# A nanobody on the helical face of a Sel1 repeat protein

## The covered surface

The binder covers a groove-like patch of helices and connecting loops on a Sel1 domain repeat-containing protein from Desulfatibacillum. The patch is mixed in character: arginines give it positive charge, a leucine- and alanine-lined area gives it greasy contact, and asparagine and glutamine side chains offer hydrogen bonds. The binder is a nanobody, numbered here sequentially along its chain. Every structure and every binding outcome below is computed, not measured, so each should be read as a prediction.

Target sequence: MKNPHYMYAQAFRSYKNLAAQGHPEAQRLLGMMYENGQGVPKNYLEASRWYEKAASAGDMGGVVRLGLLHANGRGIPKNFVEGCKLFLIAKDMGYPNAQALLDQLTPKMTAEEVAEANALAEEWAPAAQE

Starting binder sequence: QVQLQESGGGLVQAGGSLRLSCAASGSISSNNIMGWYRQAPGKEREFVAGINSEGNTVYADSVKGRFTISRDNAKNTVYLQMNSLKPEDTAVYYCAVKDSDSLLDLFDEEPPGAYWGQGTQVTVSS

The predicted pose of the binder on its target:
Amino acid sequence: MKNPHYMYAQAFRSYKNLAAQGHPEAQRLLGMMYENGQGVPKNYLEASRWYEKAASAGDMGGVVRLGLLHANGRGIPKNFVEGCKLFLIAKDMGYPNAQALLDQLTPKMTAEEVAEANALAEEWAPAAQE
Amino acid sequence: QVQLQESGGGLVQAGGSLRLSCAASGSISSNNIMGWYRQAPGKEREFVAGINSEGNTVYADSVKGRFTISRDNAKNTVYLQMNSLKPEDTAVYYCAVKDSDSLLDLFDEEPPGAYWGQGTQVTVSS
């Protein structure tokens, strides 16, 4: 069986190239490599930037993973409203565990914060899609 | 460093029940999260249920109301009671443990820094 670190280095190069070309799935996967330190040193801030690009392009996994970084405050300031907004967007996109994510987060929020997240989620739209 | 041993899988008819167990041994923080995941043939691994050291739980929407996760902190053991089983529940079930205070971390299909069991087969026949 091949060494996982060797496989990650090859995957990182491939995803970096595809992500730079704007492929949303590659942008999400590159973000995951930064988040996990796979083929590249761990970097939550860089992960969030790639997840944001993927989310803007309508990638549901990117939306969920960006929401997790905001909700936990990893590499970026903790922001329950932004996390909740992204989980609501994921729910609308059909993420099968969106309600479970919301059920974990909303008890930590005020009613006003939840209302704000709902309003922001209703205003959200992905960038023009191809 | 951390070892996980699942048990309790098997063959069961639709509508039946199974109880899975997973014992963790080795060096783990007392403030940890434990979870169950499953992978059906040809599908990606998916989250099933999670529990933190305080007993707070979270369930995948597909199993809510049918499955119950619980834990025994003294034994570092997590359980999954699976009721009203459906053929769609057929999969290899994996347990995981991670040093974390956030159940949100379990929604990553491959949580970083998690330890995994070898899996136990659950097969639900019509």

Most of the starting contacts come from CDR3. The binder's D105 faces the target's R74 and N72, S102 hydrogen-bonds to N72, F107 lies against N97, A100 and L101, and D108 and E109 pair with R65. At the edge, the binder's V58 rests on Q104 and K64 forms a salt bridge with D103.

## CDR2 and the center of CDR3

The first mutant carries N52S in CDR2, where the binder's N52 has no steady contact with the target. The binder bearing N52S is predicted to outperform the starting design, and it becomes the current lead. S52 touches nothing on the target either, so the contacts do not explain the gain.

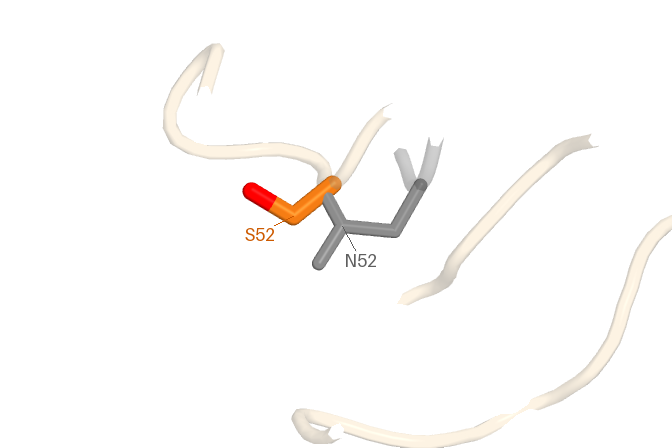
Close-up of N52S, with the old side chain in gray and the new one in orange; no target residue (blue elsewhere) is close enough to be drawn. In every panel, a dashed line is a polar contact in that particular model; the text counts only contacts that most of the models share.

The next mutation is D105S in CDR3. The binder's D105 hydrogen-bonds to N72 and forms a salt bridge with R74. The D105S variant's grip on the target is predicted to be far looser than before, so the lead stands. The model finds no reliable placement for this mutant. Serine is neutral, and the likely cost is the lost charge pairing with R74.

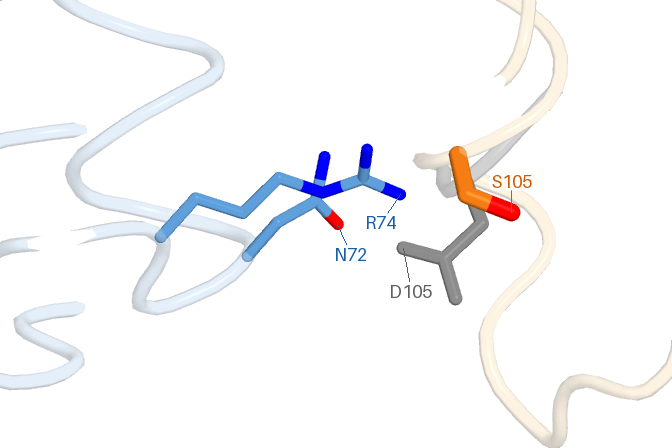
Close-up of D105S with the target's N72 and R74.

Four CDR3 mutations then come together: F107G/D108T/E109G/P112W. In the current lead, the binder's F107 packs against L68, A100 and L101, D108 sits near the like-charged E35, E109 pairs with R65, and P112 only grazes Y44. The set is evaluated for its effect on binding to the target, and the predicted call is strongly unfavorable. It is not carried forward, and its pose is unreliable. Losing both a large hydrophobic side chain and an acid near R65 probably hurts, but the set does not show which mutation matters most.

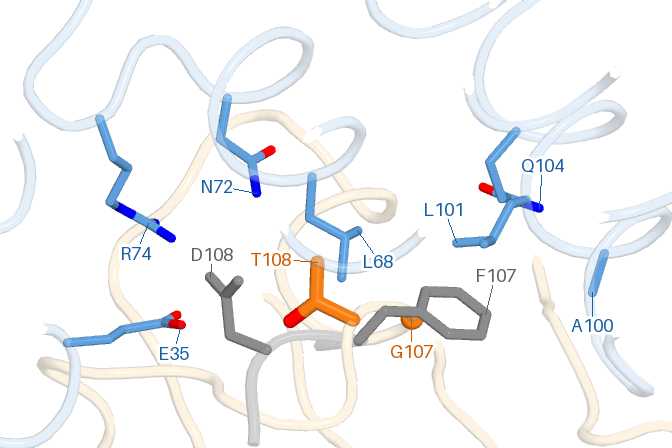
Close-up of F107G and D108T laid onto the earlier design's pose, with the target's E35, L68, N72, R74, A100, L101 and Q104.

## Position 107 and the residues around it

F107L changes the same hydrophobic position alone, starting from the phenylalanine that packs against the target's L68, A100 and L101. Tagged F107L, the binder is now expected to bind the target more readily, and it becomes the current lead. The pose shifts: L107 packs on N97, A100 and L101, and its backbone hydrogen-bonds to Y95 and N97. The binder's P112 gains contact with E35, while D61 loses its backbone hydrogen bond to N97. Leucine probably keeps the greasy contact with less bulk.

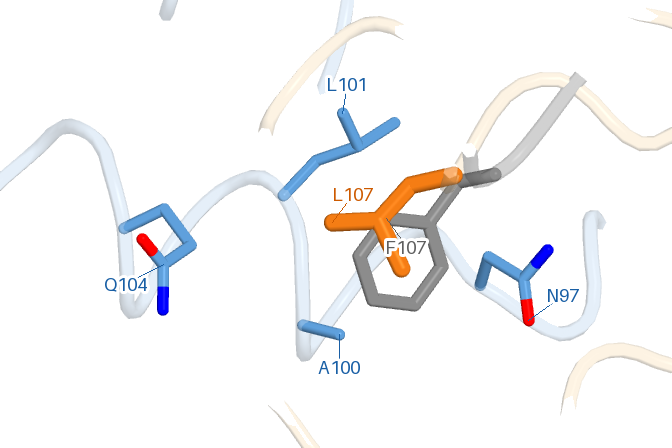
Close-up of F107L, the old binder laid onto the new pose, with the target's N97, A100, L101 and Q104.

The next mutant combines N31T/I33V in CDR1 with D99E/P111L in CDR3. None of the four original binder residues has a steady target contact. The complex between the target and the N31T/I33V/D99E/P111L variant is predicted to bind more tightly than the current lead, and it replaces it. The new residues make no steady contacts themselves. Nearby, the binder's E110 now packs on M32, and P112 loses its contact with E35. These small changes do not clearly explain the gain, nor can it be assigned to any one mutation.

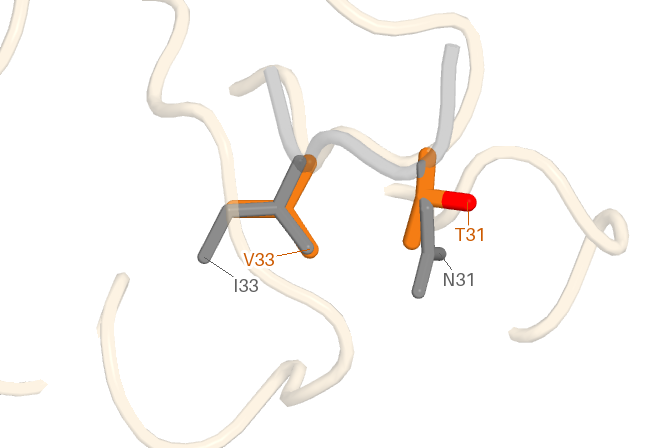
Close-up of N31T and I33V; no target residue is close enough to be drawn.

D105H returns to the binder's aspartate, which in this lead forms a salt bridge with the target's R74. The binder bearing D105H is predicted to underperform the current lead by a wide margin, and it is set aside. H105 packs on L68 and hydrogen-bonds to N72, yet the salt bridge is gone. As with D105S, the missing negative charge beside R74 is the likeliest cause.

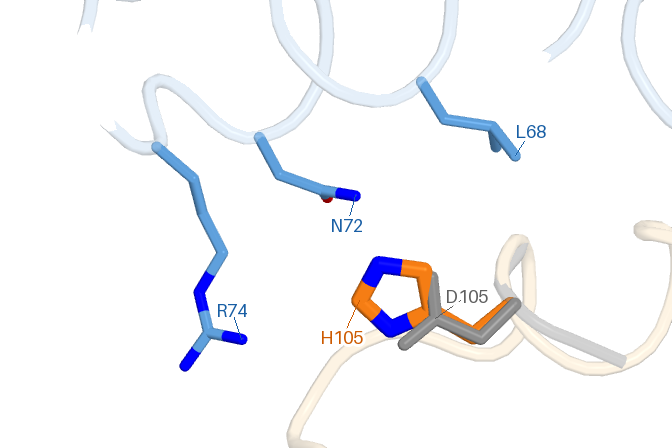
Close-up of D105H with the target's L68, N72 and R74.

## The serine and leucines of CDR3

S102T/L103R/L104N/L107E alters four CDR3 positions. The binder's S102 hydrogen-bonds to N72, L103 makes only slight contact with Q104, L104 packs on L101 and Q104, and L107 packs on N97, A100 and L101 while its backbone bonds to Y95 and N97. This variant's grip on the target is predicted to be far looser than before, and the lead is unchanged. No dependable pose emerges. Polar and charged groups in place of leucines probably suit the hydrophobic patch poorly, though the mutations are not separated.

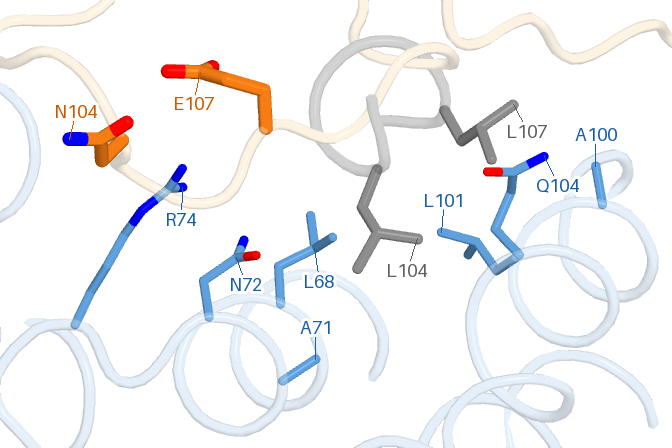
Close-up of L104N and L107E laid onto the earlier design's pose, with the target's L68, A71, N72, R74, A100, L101 and Q104.

S102R tests the serine position alone, where the binder's S102 hydrogen-bonds to the target's N72. S102R is evaluated for its effect on binding to the target, and the predicted call is strongly unfavorable. The lead stays, and the mutant's pose is not trustworthy. Arginine is much larger than serine and brings positive charge close to R74, a plausible source of the loss.

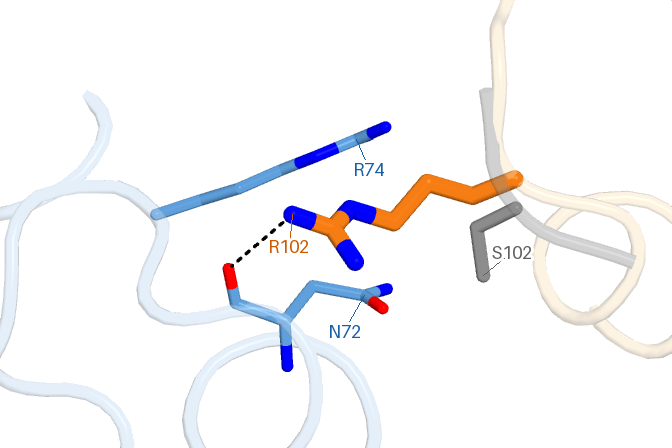
Close-up of S102R with the target's N72 and R74.

## CDR1 and the acidic stretch

S29P/E109D pairs a CDR1 mutation with one in CDR3. The binder's S29 has no steady target contact; E109 packs on Y95 and P96, and its backbone hydrogen-bonds to Y95. Tagged S29P/E109D, the binder is now expected to bind the target more readily, and it becomes the current lead. P29 still touches nothing. D109 keeps the backbone bond and the packing on Y95, and adds a salt bridge with R65. That charge pairing may account for the gain, but the contribution of S29P is not isolated.

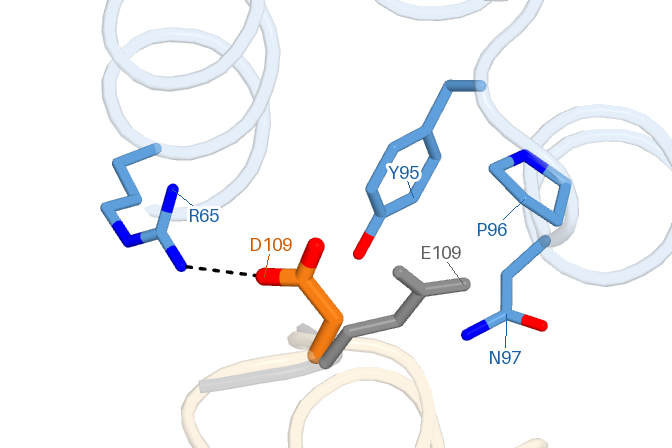
Close-up of E109D with the target's R65, Y95, P96 and N97.

T57I/Y59R/L104I/L107E spans CDR2 and CDR3. The binder's T57 hydrogen-bonds through its backbone to Q104, Y59 lightly touches A100, L104 packs on L101 and Q104, and L107 holds its contacts with Y95, N97, A100 and L101. The complex between the target and this variant is predicted to bind far less tightly than the current lead, which is retained. The pose is again unreliable. A charged glutamate against A100 and L101 is a likely problem, but the other mutations may share the blame.

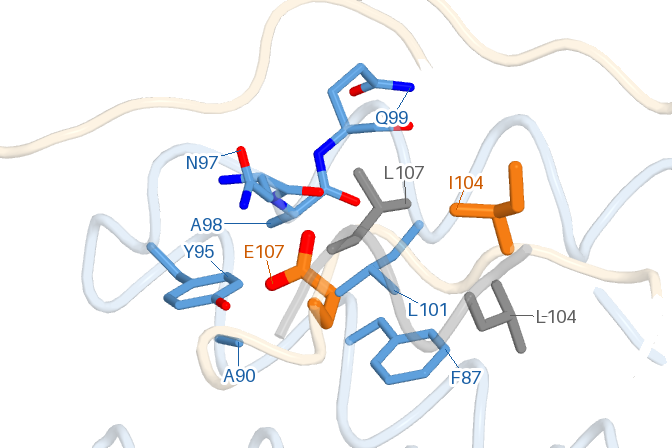
Close-up of L104I and L107E laid onto the earlier design's pose, with the target's F87, A90, Y95, N97, A98, Q99 and L101.

## Position 104 and the CDR2 edge

L104M changes a single binder leucine that packs on the target's L101 and Q104. The binder bearing L104M is predicted to perform about like the current lead, so the lead is kept. M104 reaches more of the target, packing on A71, F87, L101, Q104 and L105, while the binder's T57 loses its backbone bond to Q104. The wider hydrophobic contact may roughly offset that loss.

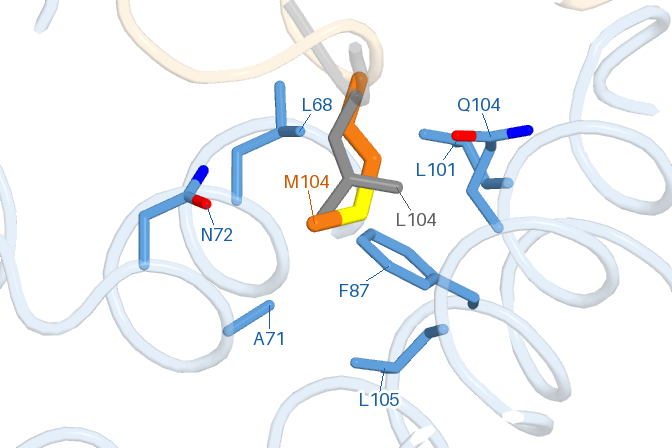
Close-up of L104M with the target's L68, A71, N72, F87, L101, Q104 and L105.

V58W places an aromatic residue in CDR2, where the binder's V58 packs on Q104. The V58W variant's grip on the target is predicted to be far looser than before, and it is not carried forward. W58 still packs on Q104, and elsewhere the binder's S100 hydrogen-bonds to R74 while E110 forms salt bridges with R28 and R65. However, T57 loses its backbone bond to Q104 and K64 its salt bridge with D103. Tryptophan's bulk probably disturbs this edge.

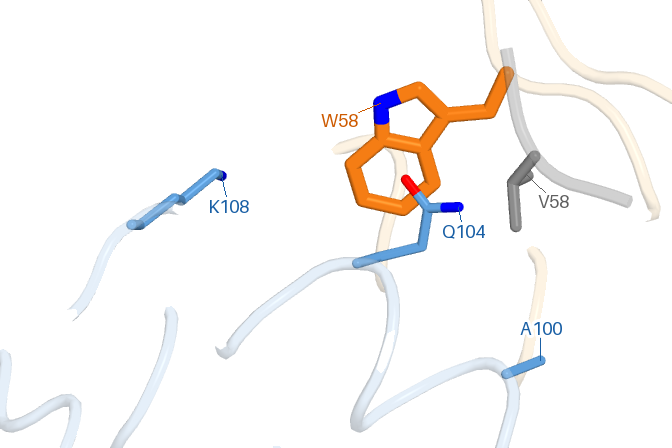
Close-up of V58W with the target's A100, Q104 and K108.

## The end of CDR3

Y59K/D108W/D109E/P112T joins one CDR2 mutation to three in CDR3. The binder's Y59 lightly touches A100, D108 packs on R65 and L68 and pairs with R65, D109 pairs with R65 and contacts Y95, and P112 only brushes N36. The set is evaluated for its effect on binding to the target, and the predicted call is strongly unfavorable. The lead stands, and the mutant has no reliable pose. Replacing D108 with neutral tryptophan removes one acid facing R65, a probable but unisolated cost.

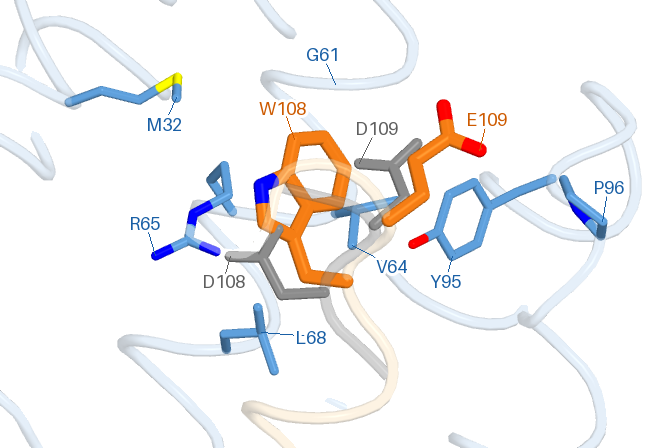
Close-up of D108W and D109E with the target's M32, G61, V64, R65, L68, Y95 and P96.

P112F alters the binder's proline that barely meets the target's N36. Tagged P112F, the binder is now expected to bind the target about as before, and the lead is unchanged. F112 packs on N36 and Q38. These are polar partners, so the added aromatic contact probably brings little benefit.

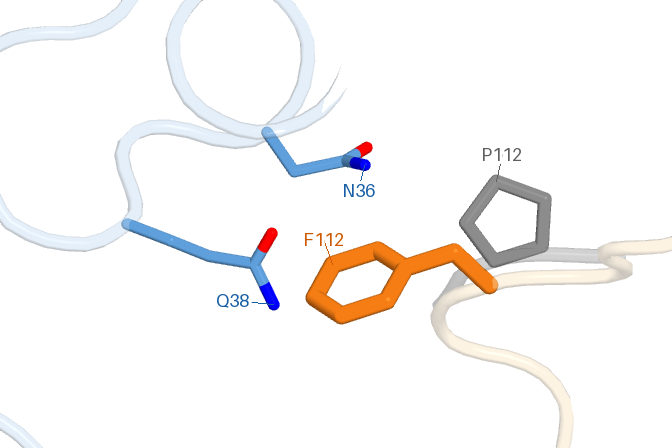
Close-up of P112F with the target's N36 and Q38.

S53Y/D109G/E110Y/P112L combines a CDR2 mutation with three in CDR3. The binder's S53 has no steady contact, D109 pairs with R65 and contacts Y95, E110 packs on M32 and R65, and P112 brushes N36. The complex between the target and this variant is predicted to bind far less tightly than the current lead, and it is set aside. Y53 touches nothing, G109 keeps only the backbone bond to Y95, Y110 packs on M32 and hydrogen-bonds to R28, and L112 packs on M32. Loss of acidic side chains around R65 is a likely factor, though the mutations act together.

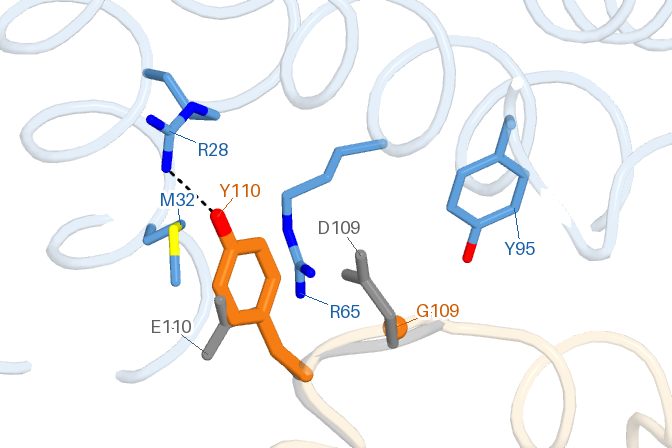
Close-up of D109G and E110Y with the target's R28, M32, R65 and Y95.

The S29P/E109D mutant therefore remains the overall best, carrying N52S, F107L and N31T/I33V/D99E/P111L as well. It is predicted to bind far better than the starting design.

Final binder sequence: QVQLQESGGGLVQAGGSLRLSCAASGSIPSTNVMGWYRQAPGKEREFVAGISSEGNTVYADSVKGRFTISRDNAKNTVYLQMNSLKPEDTAVYYCAVKESDSLLDLLDDELPGAYWGQGTQVTVSS

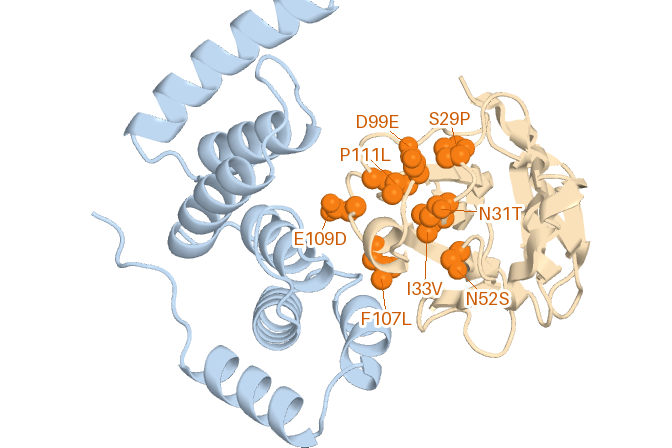
The whole final complex, with the target in pale blue, the binder in pale orange, and the side chains that differ from the start as orange spheres.

## What this target wants from a binder

The predictions favor an acid at binder position 105, facing the target's R74: both neutral serine and histidine fare far worse there. They also favor a small hydroxyl residue at 102 beside N72, where arginine alone is costly. Position 107 calls for a hydrophobic side chain against A100 and L101, with leucine preferred to phenylalanine; glycine and glutamate appear only in failing combinations. Position 104 suits leucine or methionine equally well.

Around R65, acids at 108 and 109 look valuable, with E110 adding contact, but the evidence comes from combined mutations. At the CDR2 edge, valine at 58 is favored over bulky tryptophan, leaving K64 free to pair with D103. Position 112 seems tolerant, since phenylalanine changes little. Some predicted gains, including N52S, arise away from the interface and remain unexplained. Overall, the predictions advise against removing the acid facing R74, adding positive charge at 102, or crowding position 58.